# Reading a Nanobody Interface, One Round at a Time

The target is N-formylglutamate amidohydrolase from Candidatus Dojkabacteria, an enzyme family that releases glutamate from its N-formyl form. The sequence shown may be one domain of the protein.

Target sequence: MKRNEYVEIIEGRIPVLLSAPHVYPHRRPSLTLSYKGGEEFTDMIVREICGNTGAWGIIQAKETPFDPNYHKIMDNPYKEAVAQIIKIGNITKFLDIHGLNLSNEYDLGIYYPSKYFKSINLSKDISNAVDKGKLRGINSCIFRLNDDLEETLGEYVASELKVPSVQLEVARYIRESDKLRNAFIGNLSEYVLL

The site combines the chain's first residues, M1 to E11, with a loop at I73 to D75 and the helix that follows, from P77 to I88. Acidic residues, including E150 and E160, lie at its edge. It therefore offers greasy patches beside charged ones.

The binder is a nanobody, numbered here sequentially along its chain rather than by an antibody scheme.

Starting sequence: QVQLQESGGGLVQSGGSLRLSCAASRNIFEFFVMGWYRQAPGNQRELVASITSTGRIDYVDSVKGRFTISRDIAENTVYLQMNSLNPEDTAVYYCKGNRIEGSVFEEYWGKGTQVTVSS

Backbone model:
Amino acid sequence: MKRNEYVEIIEGRIPVLLSAPHVYPHRRPSLTLSYKGGEEFTDMIVREICGNTGAWGIIQAKETPFDPNYHKIMDNPYKEAVAQIIKIGNITKFLDIHGLNLSNEYDLGIYYPSKYFKSINLSKDISNAVDKGKLRGINSCIFRLNDDLEETLGEYVASELKVPSVQLEVARYIRESDKLRNAFIGNLSEYVLL
Amino acid sequence: QVQLQESGGGLVQSGGSLRLSCAASRNIFEFFVMGWYRQAPGNQRELVASITSTGRIDYVDSVKGRFTISRDIAENTVYLQMNSLNPEDTAVYYCKGNRIEGSVFEEYWGKGTQVTVSS
């Protein structure tokens, strides 16, 4: 028996799972490209929400030679751990925390999987929950994921495990600002506790 | 204590068949995914076939149509039926399962069973 080095688990007590799969550099499925950079502060967001709420957490623990958000489950120990946590914790909502890498015309991308209708309601709930306090007026855009191969975490969780899921793409300027990051954490924590 | 034990390896002529078994000491549904890996001398261990607790099956391209993974839930056993074997299939075959214990994600491997395919 051997502890998996790529996966950190935060044990929770409520049926919500938060994920930060791109904290560190990772390789895309093609393997013809160099490692993609990490999405800074996504681990802090997950840790702090879990601490505030008692939600389950899963975090990329170090640089991976694979992309935790891709591949078939047997090639992806992060995705397998997600699937097991969902069973153990009786998870009813999956929130996958990512970072926007480039300047965009929106501050928060909310991507719902195409293959489970309850995910679109979750995306709307989160859009409303974040738009308050110091983040009032945040430009949130809701997008449908279109991944018929079911290789992304959100598509796999929604289609195979029938758990509402969203992929949240948080703007870099929000993640880097202590003030704005803490507002995002607080707003989302309040939603998780509902 | 979780244990996985492979059996069914051996020497077989090219074109022949073998069936590998992986007996688990616990209910196999405690492993969301179970799978077979192989390692030839001087090579990295590679995935061969996998089956999830929901019944989804995947194979590496080199064995599709020749190998079949299956399970017997009552016997807590996962099988690999290997047909049309060729010398390139020669390797030690390992059974793997992963399981969360508390907040730790642990890998469980069998000791391996040797498969040798003669020309």

In the starting model, the binder's CDR3 does most of the work. F105 pairs backbone to backbone with the target's N4 and sits against V7, P77 and A81, while I100 reaches I9 and I88. CDR1 and CDR2 cover the loop around M74 and the acidic edge. All structures and binding outcomes here are computed, and none has been measured.

Each round mutates the parent sequence, meaning the best design so far.

## Round 1: F32G and E106L

Problem: F32 is in CDR1 and E106 near the end of CDR3. What happens when the first becomes glycine and the second leucine?

Solution: The pair is predicted to strengthen binding, and both mutations enter the parent sequence. F32 lies against the target's I73, A83 and Q84; G32 keeps only a faint touch on Q84. At 106, glutamate contacts M1, and leucine contacts both M1 and R3. F105 also gains I9. A likely reason is that leucine suits M1 better than a charged side chain does, though the two mutations are not tested apart.

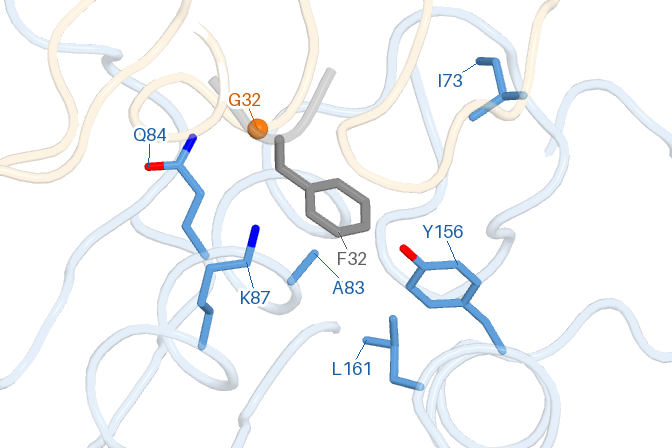
Close-up of F32G, with the old side chain gray, the new one orange and target residues I73, A83, Q84, K87, Y156 and L161 blue. The close-ups each come from a single predicted structure, whose polar contacts are dashed; the text follows the consensus of the predictions, so the two can differ.

## Round 2: E30L and L106Q

Problem: Position 30 is in CDR1, and 106 is the CDR3 position that now holds leucine. How do leucine at 30 and glutamine at 106 fare?

Solution: This variant falls far behind in the prediction, so the parent sequence stays. L106 contacts the target's M1 and R3, and Q106 holds neither steadily. E30 has only a slight touch on Q84, which L30 loses. F105 also gives up V7. The binder's K96 gains a salt bridge with the target's E80, but E107 now sits near that same E80, negative beside negative. Perhaps polar glutamine is a poor partner for M1.

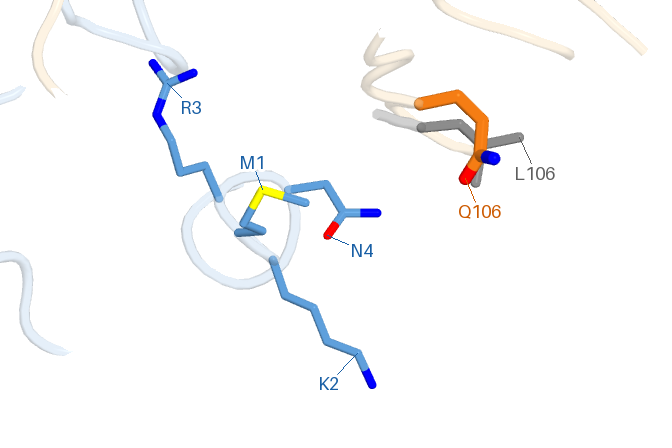
Close-up of L106Q, with target residues M1, K2, R3 and N4.

## Round 3: F29E, R99N and F105Q

Problem: F29 belongs to CDR1, R99 and F105 to CDR3. Can all three take polar or charged replacements?

Solution: Predicted binding is far weaker, and nothing is carried forward. The model gives no trustworthy placement for this variant, so its new contacts cannot be read. In the parent sequence, F29 and R99 only graze the target, at K87 and Q84. F105 is much more engaged, pairing with N4 and lying against V7, I9, P77, E80 and A81. Polar glutamine probably suits that largely greasy setting poorly, but the round does not isolate it.

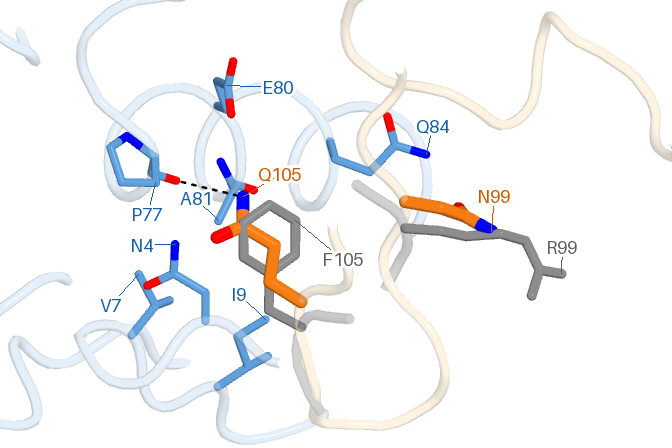
Close-up of F105Q and R99N, with target residues N4, V7, I9, P77, E80, A81 and Q84.

## Round 4: N98K, F105V and L106F

Problem: These three positions are all in CDR3. What do lysine at 98, valine at 105 and phenylalanine at 106 do together?

Solution: They underperform badly in silico, and the parent sequence is kept. Again the model cannot place the variant reliably. What is at stake is clear from the parent: N98 hydrogen-bonds to the target's E80 and, through its backbone, to Q84; F105 fills the space by V7, I9, P77 and A81; L106 covers M1 and R3. Valine is much smaller than phenylalanine and may leave part of that space empty.

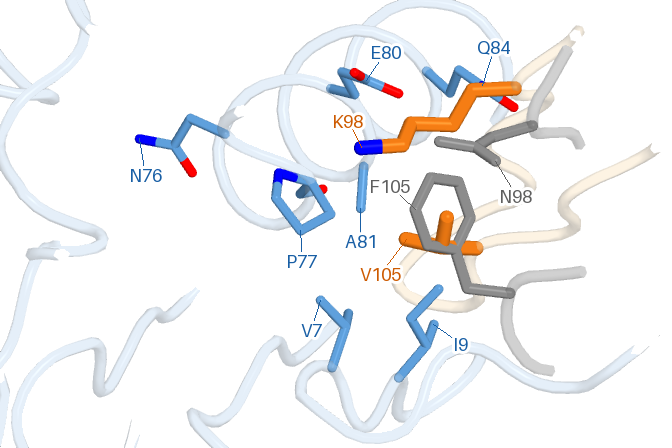
Close-up of F105V and N98K, with the variant laid onto the earlier design's pose and target residues V7, I9, N76, P77, E80, A81 and Q84.

## Round 5: D58K, V104T and F105L

Problem: D58 is in CDR2, while V104 and F105 are neighbors in CDR3. Does this mix of a charge reversal and two smaller changes help?

Solution: By the score it is far inferior, and the parent sequence remains. K58 keeps D58's contact with the target's M74 and adds a salt bridge with D75. T104 stays against R3, as V104 does. L105 still pairs with N4 and touches P77 and A81, but loses V7, I9 and E80. Elsewhere, T54 gains a hydrogen bond to E160. The likeliest cost is leucine covering less surface than phenylalanine, which the new salt bridge does not appear to repay.

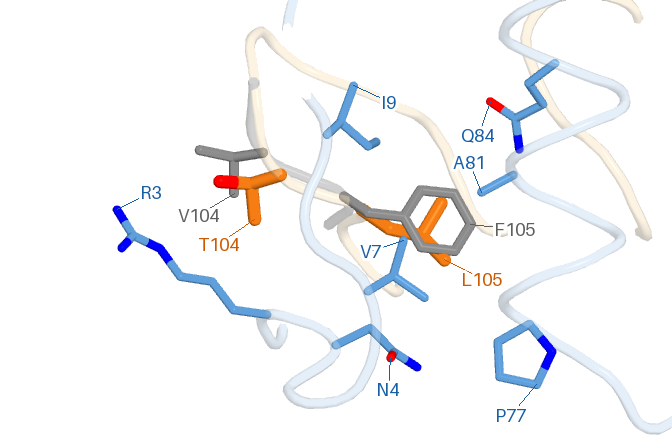
Close-up of F105L and V104T, with target residues R3, N4, V7, I9, P77, A81 and Q84.

## Round 6: T52S, R99A and S103A

Problem: T52 is in CDR2, R99 and S103 in CDR3. What follows from making all three side chains smaller?

Solution: The trio outperforms the parent sequence in silico and becomes part of it. T52 has no steady partner, whereas S52 rests against the target's M74. A99 keeps the slight touch on Q84 that R99 has. S103 only grazes I9 and E11, and A103 makes firmer contact with I9, perhaps because alanine lacks serine's polar group. There are costs too: F105 loses I9, L47 loses M74, and D58 comes near the equally negative D75. Which mutation matters most is unknown.

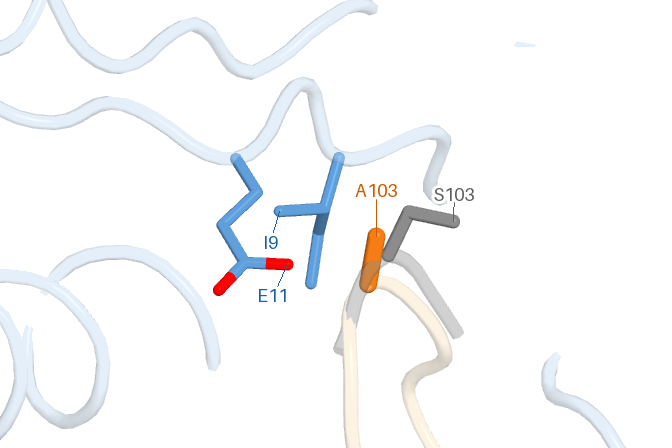
Close-up of S103A, with target residues I9 and E11.

## Round 7: G32I, S50G and F105V

Problem: G32 is in CDR1, S50 in CDR2 and F105 in CDR3. Can a larger residue at 32 accompany smaller ones at 50 and 105?

Solution: The prediction puts this variant far behind, and the parent sequence is unchanged. I32 does gain contact with the target's E80, A83 and Q84, where G32 has only light touches. G50 matches S50's slight contact with M74. V105 keeps the pairing with N4 and the contact with V7, but loses P77, E80 and A81. The small valine side chain is a plausible cause, though I32 could also contribute.

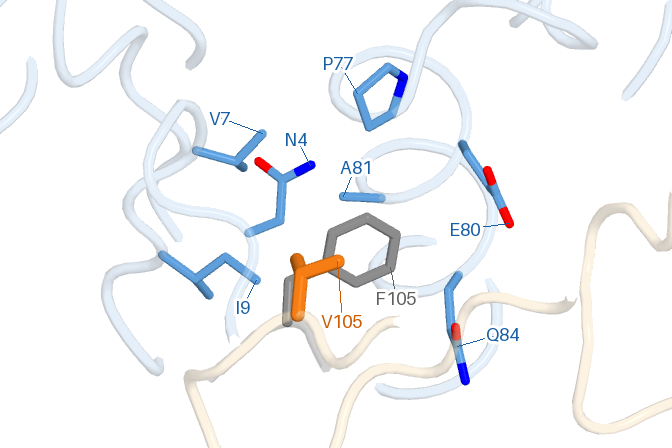
Close-up of F105V, with target residues N4, V7, I9, P77, E80, A81 and Q84.

## Round 8: V33I, S52R and L106F

Problem: V33 is in CDR1, S52 in CDR2 and L106 in CDR3. What is the effect of enlarging all three?

Solution: Predicted binding is weaker, so none is adopted. I33 keeps V33's contacts with the target's I73 and E80 and adds M74. R52 trades S52's contact with M74 for glancing ones with I73, Y156 and E160. F106 holds R3 but loses M1. Nearby, R56 loses a salt bridge with E151, and E107 a hydrogen bond to N4. Those lost polar contacts may outweigh the added bulk.

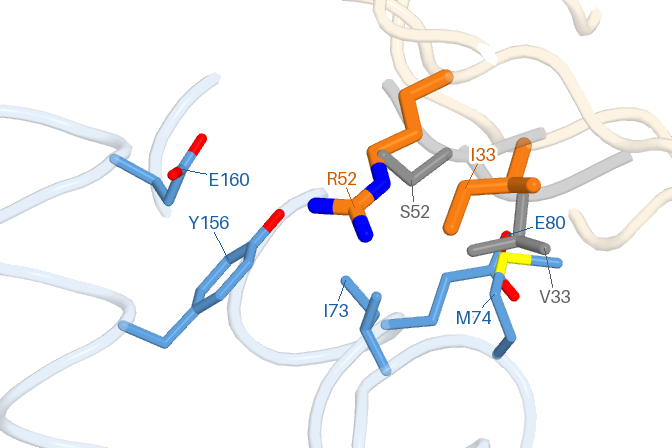
Close-up of V33I and S52R, with target residues I73, M74, E80, Y156 and E160.

## Round 9: G32H and S50V

Problem: Position 32 in CDR1 and position 50 in CDR2 both hold small residues. Is there room for histidine and valine?

Solution: The variant comes out behind in the prediction, and the parent sequence stands. Locally the contacts improve: H32 meets the target's E80 and A83 and hydrogen-bonds to Y156, while V50 settles against M74. Elsewhere, F31 loses K87, and the backbone of V33 loses its hydrogen bond to E80. These contacts do not settle why the result is worse.

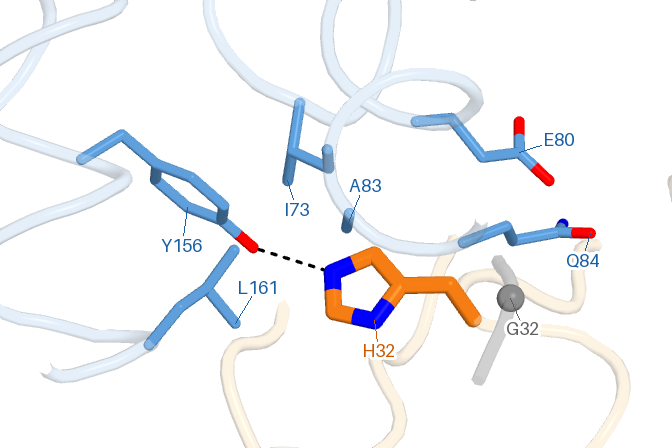
Close-up of G32H, with target residues I73, E80, A83, Q84, Y156 and L161.

## Round 10: A99R, A103G and F105L

Problem: All three positions are in CDR3. How does the loop respond to arginine at 99, glycine at 103 and leucine at 105?

Solution: The trio is predicted to weaken binding greatly, and it is dropped. The whole binder shifts on the target. R99 finds no steady partner. G103 pairs with I9 through its backbone, in place of A103's side-chain contact. L105 loses the pairing with N4 and its contacts with V7, P77 and E80, keeping A81 and adding Q84. New hydrogen bonds from T54 to N90 and from N98 to Q84 do not rescue it. Leucine's smaller size may again matter, but the shift blurs the cause.

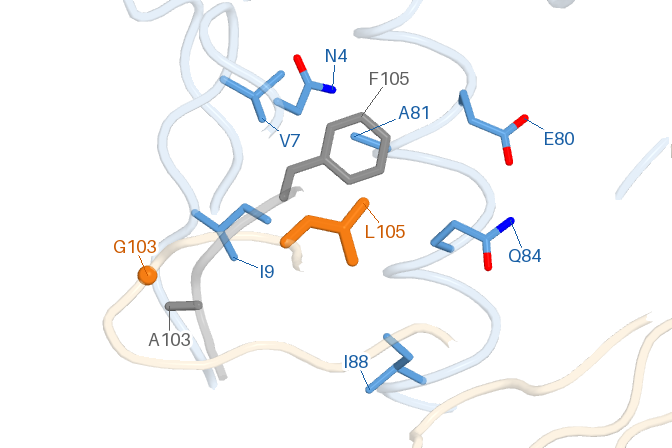
Close-up of F105L and A103G, with target residues N4, V7, I9, E80, A81, Q84 and I88.

## Round 11: V33S, N98S and G102R

Problem: V33 is in CDR1, N98 and G102 in CDR3. What do two serines and an arginine do here?

Solution: The new variant is superior by the score, and all three mutations join the parent sequence. S33 keeps contact with the target's E80 but loses I73 and the backbone hydrogen bond to E80. S98 gives up N98's contacts with E80 and keeps the backbone hydrogen bond to Q84. R102 has no steady partner. In CDR2, S52 gains I73 and the backbone of S53 gains a hydrogen bond to E80, while D58 no longer crowds D75. Relief of that like-charge clash may help, but the contacts do not fully explain the gain.

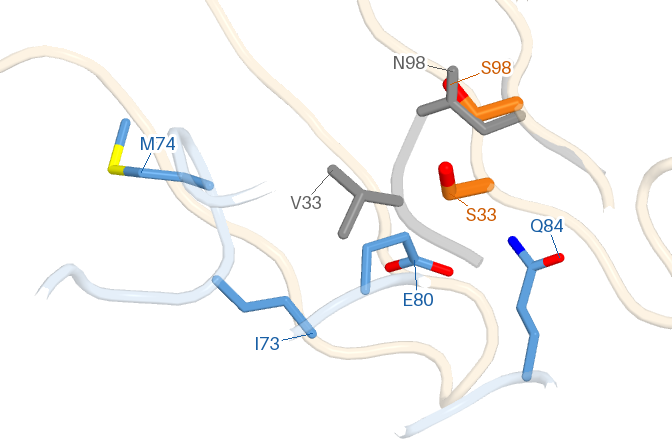
Close-up of V33S and N98S, with target residues I73, M74, E80 and Q84.

## Round 12: D58L, F105Y and L106V

Problem: D58 is in CDR2, F105 and L106 in CDR3. Can leucine, tyrosine and valine stand in for them?

Solution: In silico this set underperforms, and the parent sequence holds. L58 stays against the target's M74. Y105 keeps the pairing with N4 and the contacts with V7, P77 and A81, losing only E80. V106 keeps M1 but loses R3, plausibly because valine is shorter than leucine. The binder's Y37 gains a hydrogen bond to D75, while S52 loses I73 and I100 loses A81.

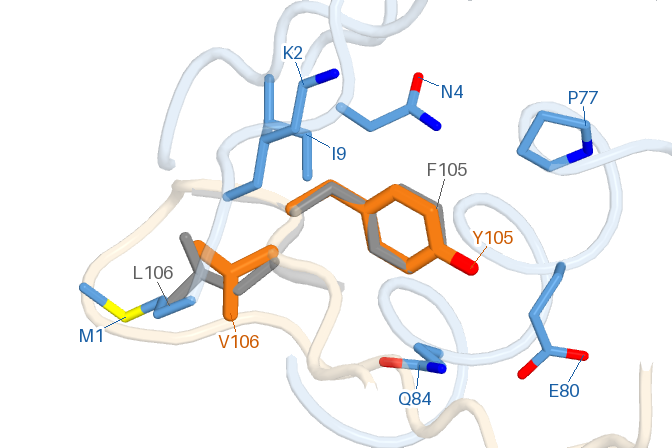
Close-up of F105Y and L106V, with target residues M1, K2, N4, I9, P77, E80 and Q84.

## Round 13: I100Y, L106K and Y108F

Problem: These CDR3 positions run from the middle of the loop to its end. What do tyrosine, lysine and phenylalanine bring?

Solution: Predicted binding is much weaker, and the mutations are discarded. The model finds no dependable placement. In the parent sequence, I100 nestles among the target's I9, A81, I85 and I88, with a backbone hydrogen bond to Q84; L106 covers M1 and R3, and Y108 covers M1. Tyrosine is bulkier and more polar than isoleucine, so it may not fit that greasy pocket, though L106K could be equally to blame.

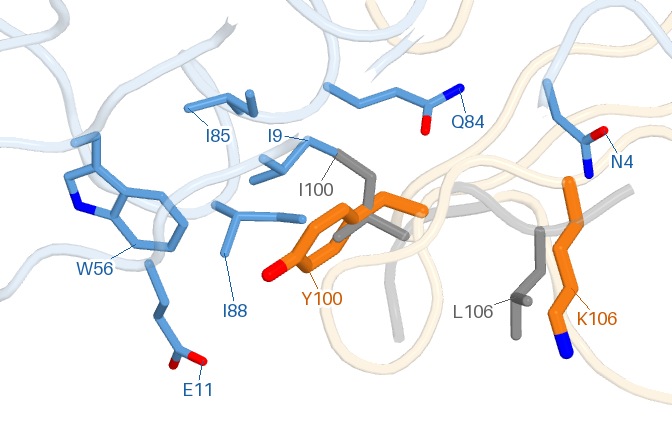
Close-up of I100Y and L106K, with target residues N4, I9, E11, W56, Q84, I85 and I88.

## Round 14: D58S, Y59F and S98F

Problem: D58 and Y59 are in CDR2, S98 in CDR3. What changes with serine, then two phenylalanines?

Solution: The variant is inferior by the score, leaving the parent sequence in place. S58 loses the target's M74, and F59 loses a faint touch on it. F98 keeps the backbone hydrogen bond to Q84 and now lies against E80, a charged partner that a greasy ring may suit poorly. S33 gains hydrogen bonds to E80, but S53 loses its own, and S52 loses I73.

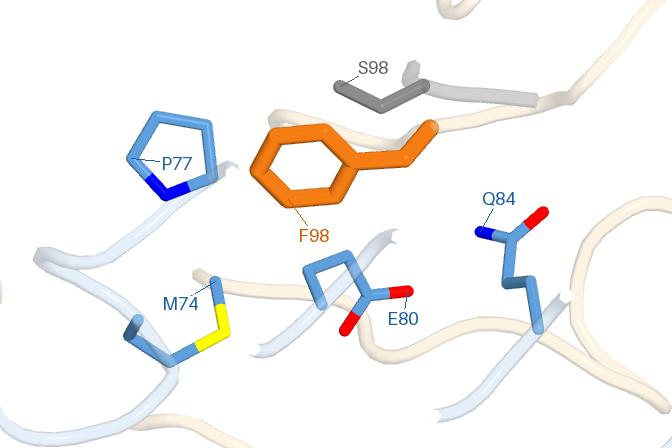
Close-up of S98F, with target residues M74, P77, E80 and Q84.

## Round 15: Y59E, E107N and Y108F

Problem: Y59 is in CDR2; E107 and Y108 close CDR3. Are glutamate, asparagine and phenylalanine acceptable there?

Solution: The prediction ranks this variant behind the parent sequence, which is retained. N107 keeps the backbone pairing with the target's K2 but loses E107's hydrogen bond to N4 and its contact there, perhaps because asparagine is shorter. F108 stays against M1, as Y108 does. E59 loses a slight touch on M74, and I100 loses A81.

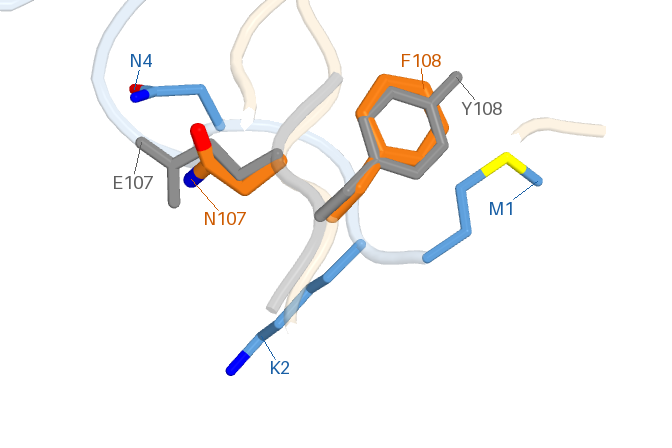
Close-up of E107N and Y108F, with target residues M1, K2 and N4.

## Round 16: I57T and V104S

Problem: I57 is in CDR2 and V104 in CDR3. What happens when both become polar?

Solution: The two are predicted to weaken binding and are not kept. Position 57 has no steady partner on the target before or after. S104 exchanges V104's contact along R3 for a hydrogen bond to R3. E107 also loses contact with N4, although S33 gains a hydrogen bond to E80. Serine's smaller size may cost some coverage of R3.

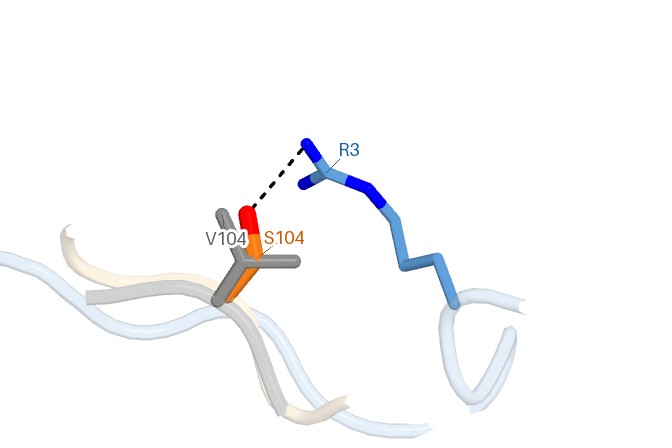
Close-up of V104S, with target residue R3.

## Round 17: S52T, R56H and Y108H

Problem: S52 and R56 are in CDR2, Y108 at the end of CDR3. Do threonine and two histidines serve as well?

Solution: They do not in this model: predicted binding is weaker, and the parent sequence survives. T52 keeps the target's I73, and H108 keeps M1. H56 loses R56's light touches on I73 and E160. Arginine's firm positive charge suits an acidic edge better than histidine, which is often neutral, so this is one possible reason.

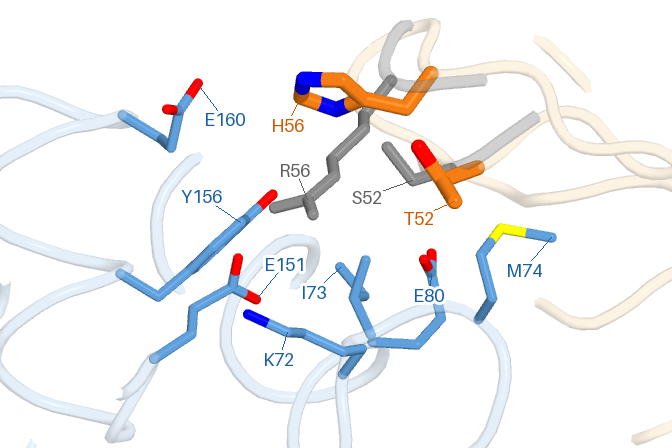
Close-up of S52T and R56H, with target residues K72, I73, M74, E80, E151, Y156 and E160.

## The best design

The overall best is the parent sequence formed in round 11. It carries F32G, V33S, T52S, N98S, R99A, G102R, S103A and E106L, and its predicted binding is far stronger than the start's.

Final sequence: QVQLQESGGGLVQSGGSLRLSCAASRNIFEFGSMGWYRQAPGNQRELVASISSTGRIDYVDSVKGRFTISRDIAENTVYLQMNSLNPEDTAVYYCKGSAIERAVFLEYWGKGTQVTVSS

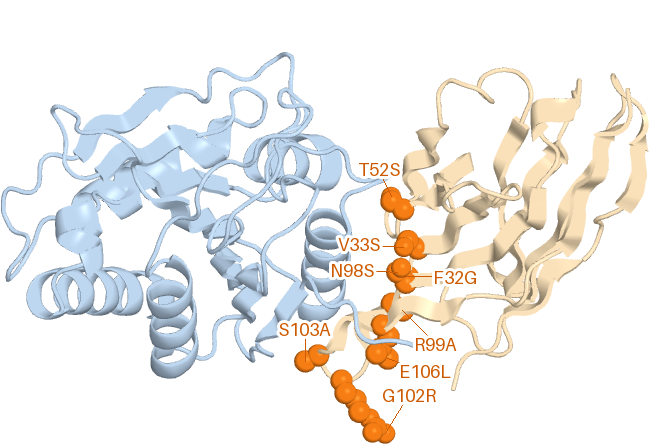
The whole final complex, with the target pale blue, the binder pale orange and the side chains that differ from the start as orange spheres.

## What this target wants from a binder

The predictions favor a CDR3 that anchors the interface. At 105 they favor phenylalanine, beside the target's N4, V7, P77 and A81: glutamine, valine, leucine and tyrosine all sit in losing sets, though never alone. At 100, isoleucine fits the pocket of I9, A81, I85 and I88, and the one set with tyrosine there fails. At 106, leucine covers M1 and R3. It arrives in a winning pair, and every set that replaces it loses.

Around these anchors, the predictions favor valine at 104 along R3 and glutamate at 107 by N4. Small residues at 32, 33, 52, 98, 99 and 103 all arrive in winning sets, so their separate worth is unproven. D58 is best left alone on present evidence, even though lysine there forms a salt bridge.

What to avoid, by the same predictions, is shrinking or polarizing the greasy CDR3 anchors, or filling position 32 merely to gain contacts. Several losing variants add a hydrogen bond or salt bridge, so a new contact is no guarantee of stronger predicted binding.